Tuning a minibinder against ferrous iron transport protein A

Ferrous iron transport protein A is a small bacterial protein involved in iron uptake, and our target comes from Flavobacterium. The site covers part of its beta sheet, the adjoining loops and nearby helices. The binder is a 90-residue miniprotein. All structures here are modelled, so read every effect on binding as a prediction, not a measurement.

Target sequence: MSEYNASILKKGQSAQITDINIDEIPLKLIEMGCLPGNDIELIQIAPMGDPLFFNVNDSKVAIRKKTASAIYINQESIK

Starting binder: SEELRKELFEKFKKALSEILKEYNLKPPEFYEIKSEVYPDVFSPDDSKVYVFTAYNPETKDEVFGERFAGEPLKVYLVQPGKEPIEYKIN

Backbone model:
Amino acid sequence: MSEYNASILKKGQSAQITDINIDEIPLKLIEMGCLPGNDIELIQIAPMGDPLFFNVNDSKVAIRKKTASAIYINQESIK
Amino acid sequence: SEELRKELFEKFKKALSEILKEYNLKPPEFYEIKSEVYPDVFSPDDSKVYVFTAYNPETKDEVFGERFAGEPLKVYLVQPGKEPIEYKIN
């Protein structure tokens, strides 16, 4: 697994998706634009630490932390 | 639905007022209040997660409401360096 994935983002950070583990990503998330080249932003973290609330390609979505770890990001794009 | 979101938001705002008073925190006017809806991609029927936040940028205190499908609204006080405290609402 890449050390750089969506689960490492801090609240308010965004990054560009570089790859996904397709076996771990629900089709609904792919259809929303969870694909290489698109952006993902961490909006909020649930108080108990899971789920994470993201903006993926301008769509809001709740994503479990385990699933977020299958969304790989470009560390140099983190902003 | 929008009707459900509005109902939950009113419950959240009531809980917010109660929490701020109980913990002797600044009144609601000091908080940035948001209401958001997130699709839950693990739900088979396009269930939604409702999220409500009240954030004080001065103190960094936050009151966080969340409602998962099939569960009641849960509201938490989240303060810097402390474990979240769940505020029990009916």
């Amino acid at each position: 697994m890449s050390e750089y994935n969506a689960s490492i983002l801090k609240k308010g950070q965004s990054a560009q998706i570089t790859d996904i583990n397709i076996d771990e990503i629900p089709l609904k998330l792919i259809e929303m634009g969870c694909l290489p080249g698109n952006d993902i932003e961490l909006i909020q973290i649930a108080p108990m630490g899971d789920p994470l609330f993201f903006n993926v390609n301008d769509s809001k979505v709740a994503i479990r932390k385990k699933t977020a770890s299958a969304i790989y990001i470009n560390q140099e794009s983190i902003k | 639905s929008e009707e459900l979101r509005k109902e939950l938001f009113e419950k959240f705002k009531k809980a917010l007022s109660e929490i701020l008073k109980e913990y002797n925190l600044k009144p609601p006017e000091f908080y940035e209040i948001k209401s958001e809806v997130y699709p839950d991609v693990f739900s088979p029927d396009d269930s939604k997660v409702y999220v409500f936040t009240a954030y004080n940028p001065e103190t960094k205190d936050e009151v966080f409401g969340e409602r998962f499908a099939g569960e009641p609204l849960k509201v938490y006080l989240v303060q810097p360096g402390k474990e979240p405290i769940e505020y029990k609402i009916n």

At the outset, the binder's first strand makes backbone hydrogen bonds with target A62, while its other strands cover target F53 and P47. Salt bridges join binder E36, D46 and E62 to target K60, K28 and K11, respectively. Each mutation is made in the binder, on the best design so far.

We begin with Y38->D/F42->W. Y38, in the first strand, rests on target I43, F53, K60 and V61, and F42, in the following loop, lies against target P26, R64 and T67. Per the model, the pair probably impairs recognition severely. No reliable bound arrangement emerges. Putting a charge on a largely hydrophobic patch is a plausible cause, though the bulkier tryptophan could contribute.

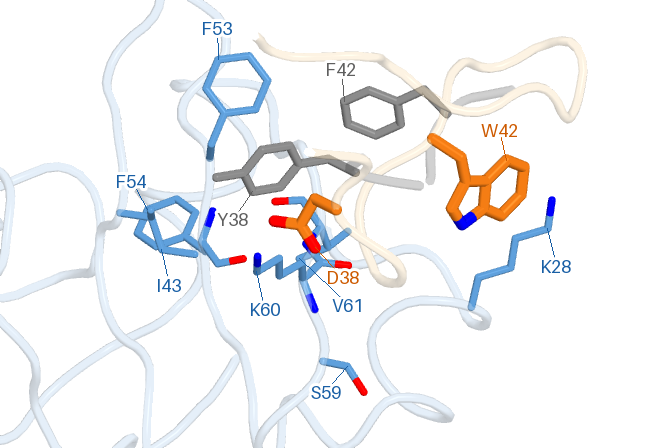
Y38->D/F42->W laid onto the earlier pose near target I43, F53, K60 and V61, with old side chains gray, new ones orange and the target blue. Throughout, dashed lines are the polar contacts of just the one model drawn; the description keeps to bonds found in a majority of the models.

F68->M changes a loop residue that leans on target P51. It seems to leave predicted affinity intact. Methionine finds no lasting contact, which suggests the ring adds little. We keep the starting design.

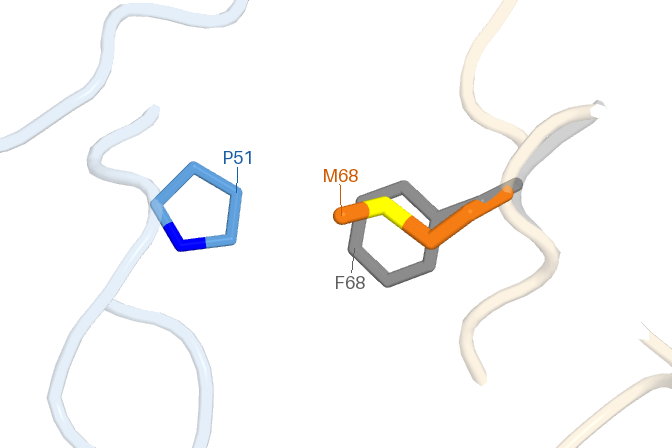
F68->M beside target P51.

Consider F42->D, which removes the ring lying against target P26, R64 and T67. Predicted affinity is raised greatly, making this the best design so far. Aspartate hydrogen-bonds to target T67 and the backbone of R64, while binder V41 gains a backbone hydrogen bond with target A62. A small, charged acceptor apparently suits this polar corner and lets the backbones pair further.

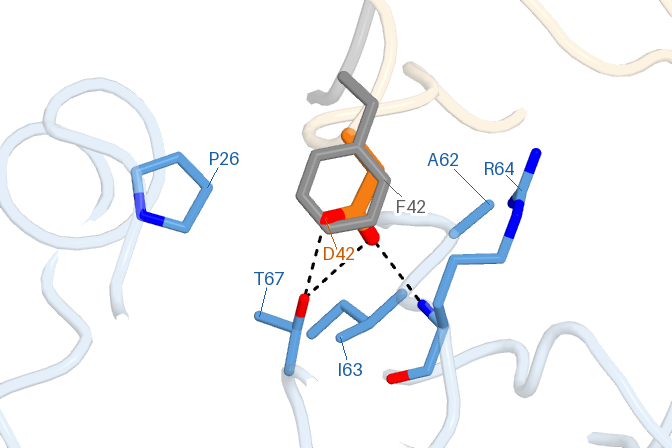
F42->D with target P26, R64 and T67.

D42->T replaces that aspartate and its links to target R64 and T67. The variant is predicted to bind less avidly than the best design so far. Threonine holds no steady contact, and V41 loses its new backbone bond. Being small and polar is apparently not enough without the carboxylate's reach or charge.

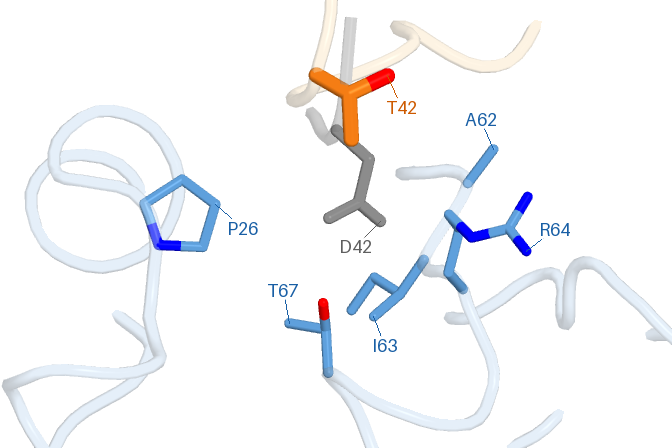
D42->T with target A62, R64 and T67.

E66->Q alters a third-strand residue that only grazes target A46 and P47. Modelled affinity stays about level. Glutamine is just as peripheral, so the charge appears dispensable. E66 stays.

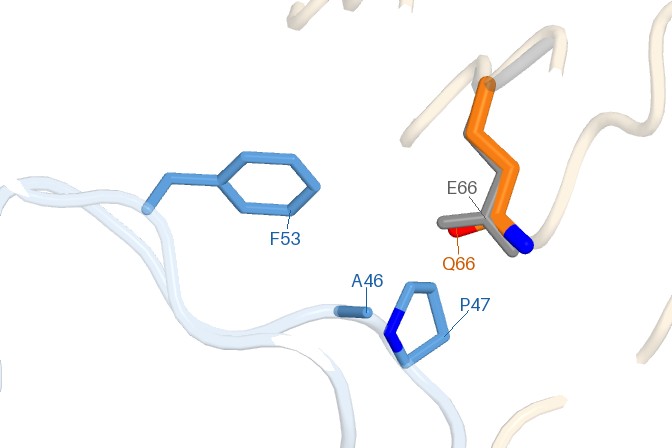
E66->Q near target A46 and P47.

F64->L/F68->K replaces two rings, one in the third strand against target Q44 and P47, the other on target P51. The model indicates that recognition probably suffers badly. Leucine keeps both partners, lysine only brushes target D50 and P51, and binder P84 loses target P47. Thinner packing around these prolines may be responsible, but neither mutation can be singled out.

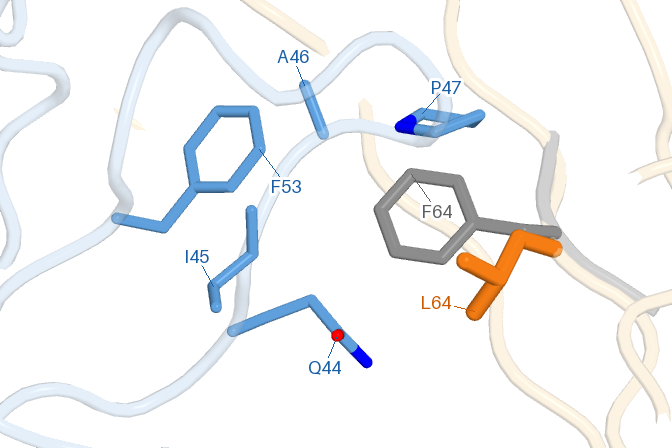
F64->L with target Q44, A46 and P47.

Y38->F/P39->D acts on the first strand, where Y38 covers the patch around target F53 and V61, and P39 pairs with the backbone of target A62. The combination seems to enhance predicted affinity, and both mutations are carried forward. F38 covers much the same patch. D39 touches target M32 and forms backbone bonds with both K60 and A62. Unlike proline, it has an amide hydrogen to donate, which may explain the gain, though the mutations arrive together.

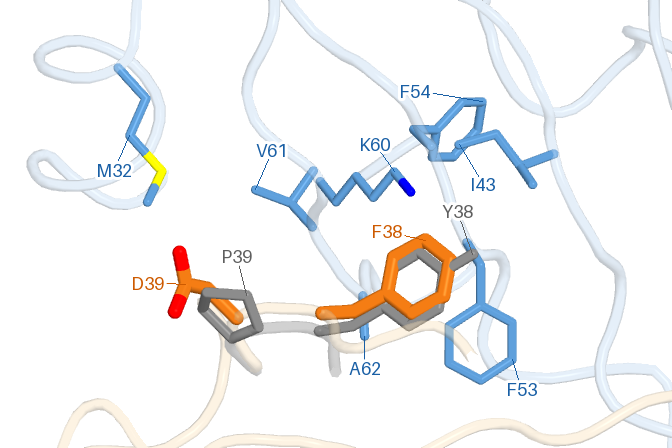
Y38->F/P39->D with target M32, F53, K60 and A62.

Consider V49->K, in the second strand, where valine sits on target F53. Predicted affinity is lowered sharply. Lysine still reaches F53, but binder F68 loses target P51. A long, charged side chain is probably hard to accommodate in this hydrophobic contact.

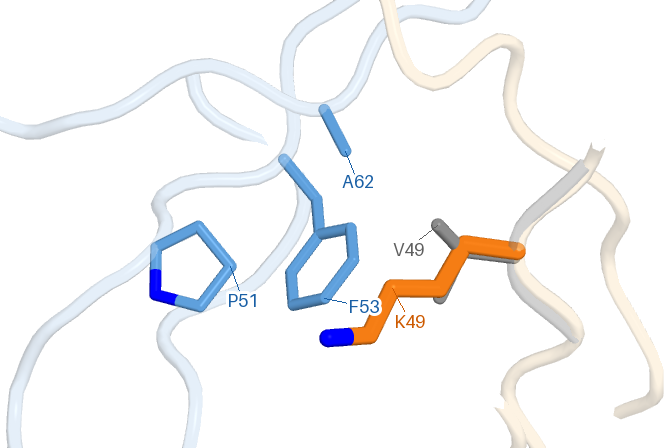
V49->K with target P51 and F53.

F68->Y adds a hydroxyl to the ring on target P51. The variant is expected to bind about as well as the best design so far. Tyrosine makes the same contact, and the hydroxyl seems to offer nothing, so F68 remains.

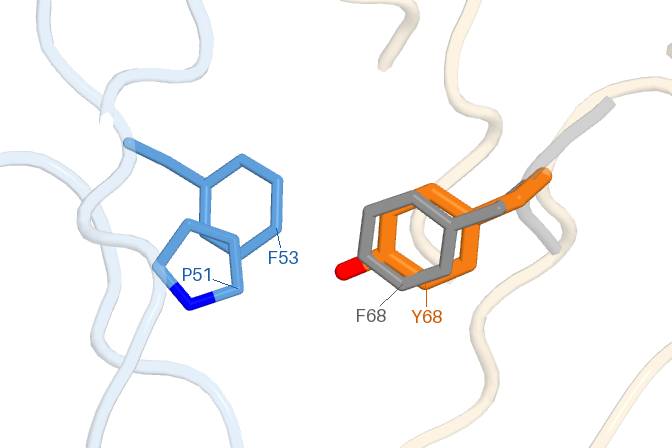
F68->Y near target P51 and F53.

E62->V/E66->R changes two third-strand glutamates. E62 forms the salt bridge with target K11, while E66 skims target A46, P47 and F53. Computed affinity sinks far below that of the best design so far. Neither replacement makes a stable contact. The lost bridge is a natural suspect, but the added positive charge may also matter.

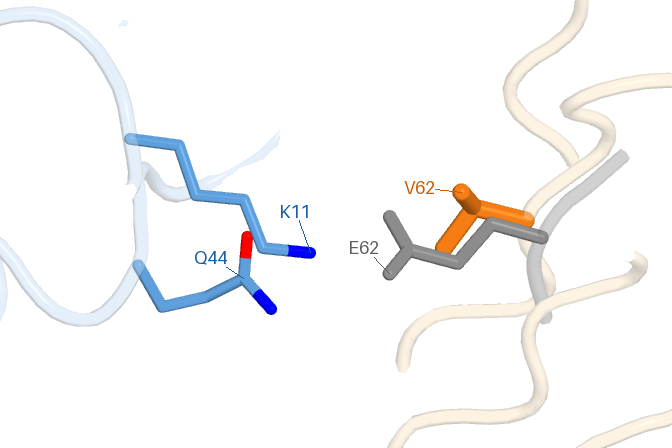
E62->V with target K11 and Q44.

D46->W replaces the loop aspartate paired with target K28. Per the model, it probably leaves recognition intact. Tryptophan lies across target K28, L29 and M32, while binder D39 and V41 lose M32. New packing may roughly offset the lost contacts and salt bridge. We keep D46.

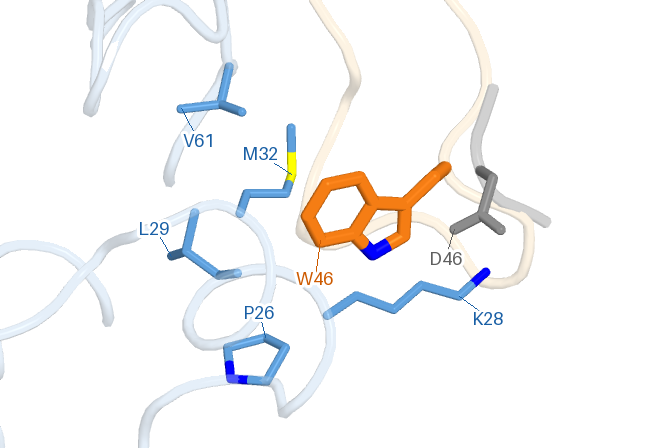
D46->W with target K28, L29 and M32.

V51->I/V78->F enlarges two valines, one in the second strand on target F53 and one in the fourth on target P47. This seems to diminish modelled affinity. Both keep their partners, but binder F64 loses target A46 and binder P84 loses P47. The extra bulk may displace neighbours.

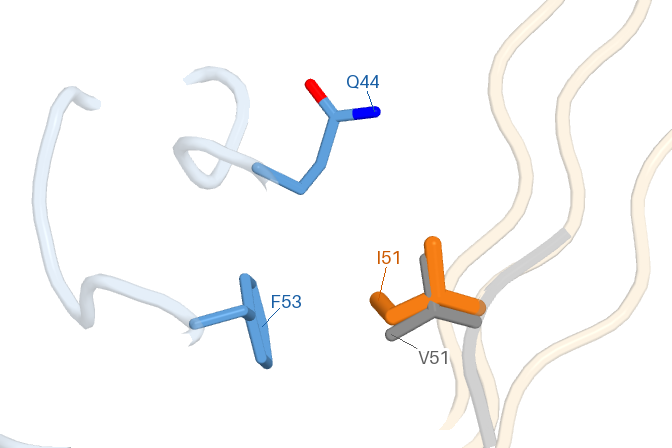
V51->I with target Q44 and F53.

Consider D39->L/F64->V. D39 touches target M32 and pairs with K60 and A62, while F64 spans target Q44 through P47. Predicted affinity is neither raised nor lowered, and the pair is set aside. Leucine preserves D39's contacts, suggesting that the backbone is what counts there. Valine retains only P47, but binder T53 and E62 pick up target Q44, perhaps compensating. The contacts do not explain why this pair fares better than F64->L/F68->K.

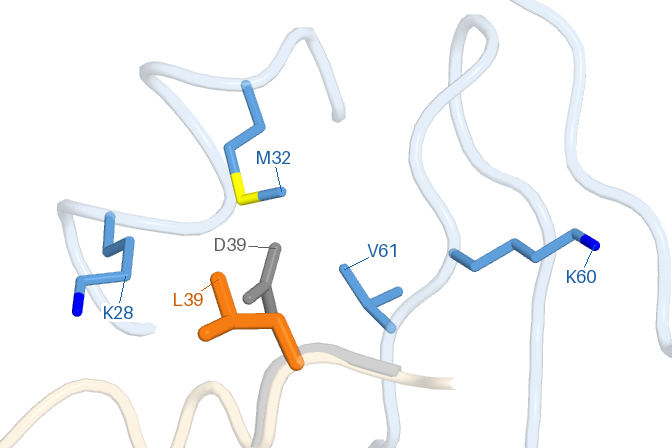
D39->L with target M32, K60 and V61.

V37->D/V78->W changes a first-strand valine that just brushes target K60, along with the valine on target P47. The variant is predicted to bind less avidly. Aspartate forms no salt bridge, and tryptophan still meets P47. Both variants with a large ring at 78 fare worse, hinting at crowding, but neither isolates it.

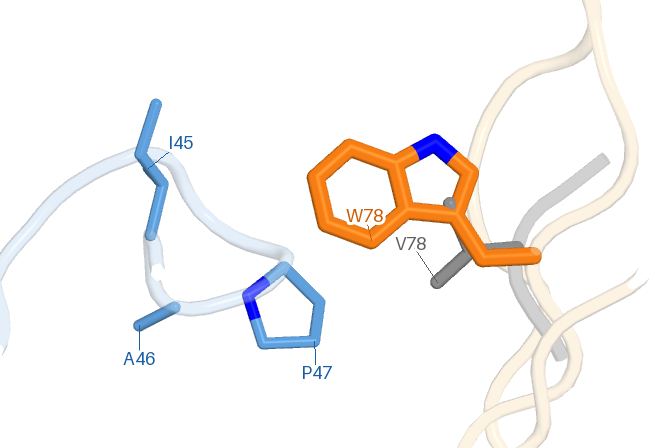
V78->W with target I45, A46 and P47.

F38->Q replaces the ring on target I43, F53, K60 and V61. Computed affinity falls well below that of the best design so far. Glutamine keeps F53 and K60 but loses the hydrophobic I43 and V61. This lone mutation suggests the patch needs a broad, nonpolar cover.

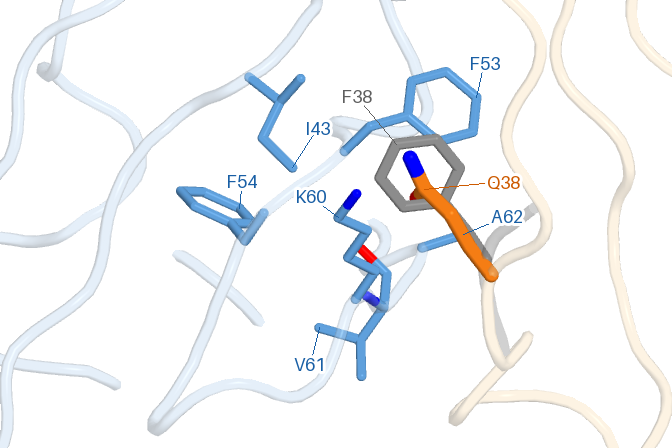
F38->Q with target I43, F53, K60 and V61.

D39->P/D42->Y changes the residue paired with target K60 and A62 and the one bonded to the backbone of target R64. According to the model, recognition is probably much impaired. Tyrosine makes hydrogen bonds to target R64 and T67 and touches P26 and I63, yet the backbone bonds at binder positions 39 and 41 disappear. Disrupted strand pairing probably outweighs those contacts, and either mutation could contribute.

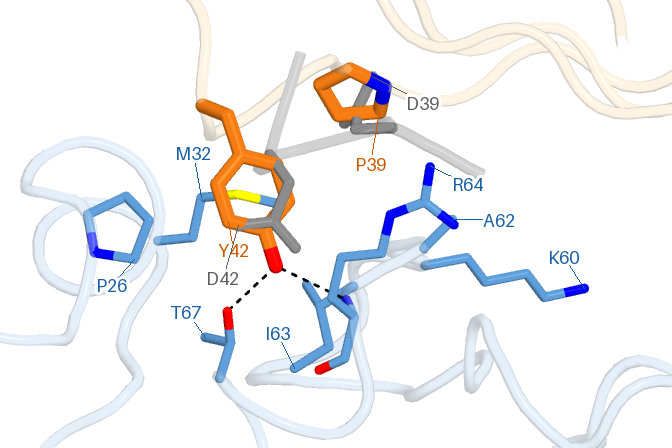
D39->P/D42->Y with target K60, A62, R64 and T67.

F30->E/F38->Y alters a loop residue with no regular target contact and the ring on target I43, F53, K60 and V61. It seems to leave predicted affinity unchanged, and neither mutation is kept. E30 stays clear of the target, and tyrosine covers the same four residues. Either ring appears to serve, which tentatively points to position 39 for the earlier paired gain.

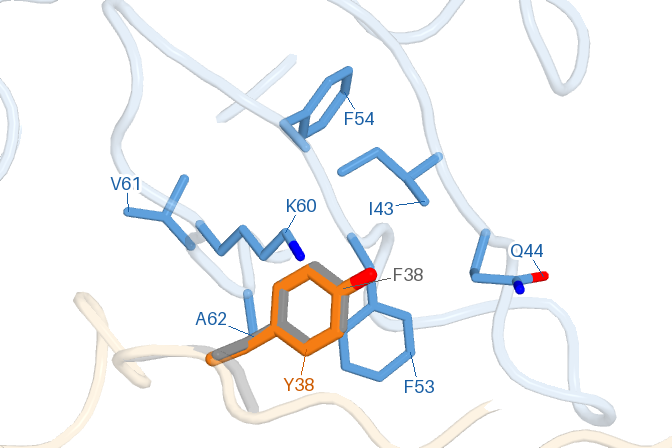
F38->Y with target I43, F53, K60 and V61.

Consider T53->D, at a second-strand position that only grazes target Q44. Predicted affinity is lowered. Aspartate comes near target K11 and Q44 without engaging either, so the contacts offer little explanation. Its poorer fit to beta strands may play a part.

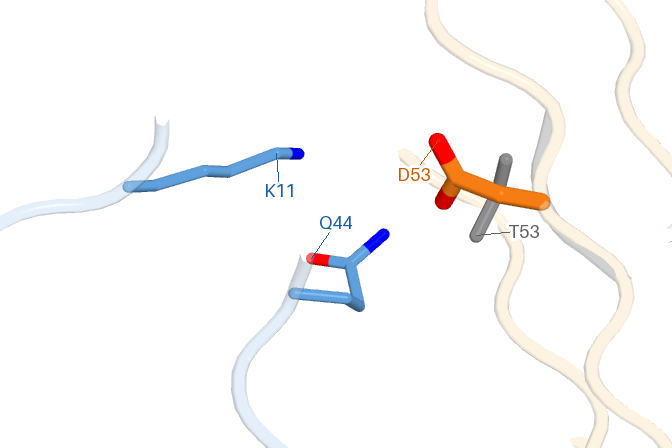
T53->D near target K11 and Q44.

E66->H changes the glutamate skimming target A46, P47 and F53. The variant is expected to bind about as well as the best design so far. Histidine merely brushes P47, again suggesting a peripheral position, and is not adopted.

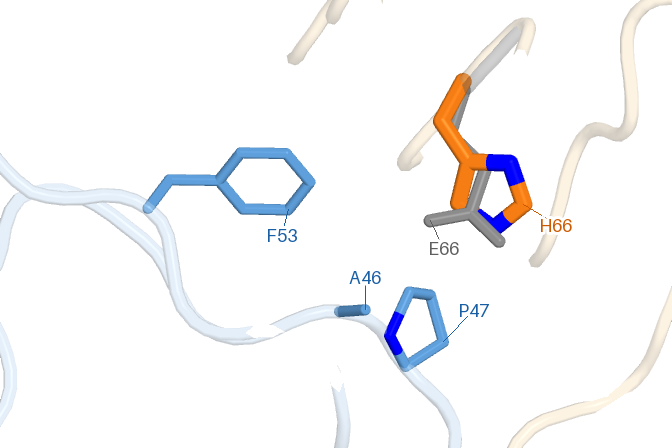
E66->H near target A46, P47 and F53.

The best design overall carries Y38->F/P39->D/F42->D. Its interface is modelled with confidence, and it is predicted to bind much better than the start.

Final binder: SEELRKELFEKFKKALSEILKEYNLKPPEFYEIKSEVFDDVDSPDDSKVYVFTAYNPETKDEVFGERFAGEPLKVYLVQPGKEPIEYKIN

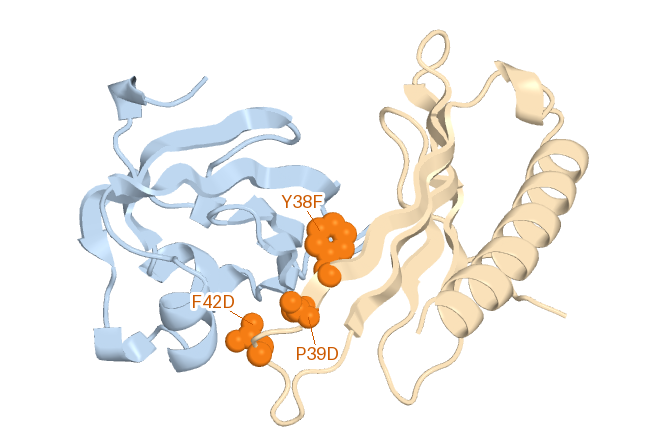
The final complex, with the target pale blue, the binder pale orange and the changed side chains as orange spheres.

For this target, the predictions favor a binder strand that pairs with the backbone of target K60 and A62. Binder position 38 wants phenylalanine or tyrosine over target I43, F53 and V61. Position 39 does best with a free backbone amide, which argues against proline, and position 42 with aspartate facing target R64.

Around that core, the predictions favor keeping valine at binder 49 and 51 against target F53, and at 78 against target P47. They also support keeping binder E62 opposite target K11, though it is never changed alone. Binder positions 46, 66 and 68 accept some substitutions without predicted benefit. The choices to avoid are a polar replacement for the ring at 38, threonine at 42, lysine at 49, aspartate at 53 and, less certainly, a large ring at 78.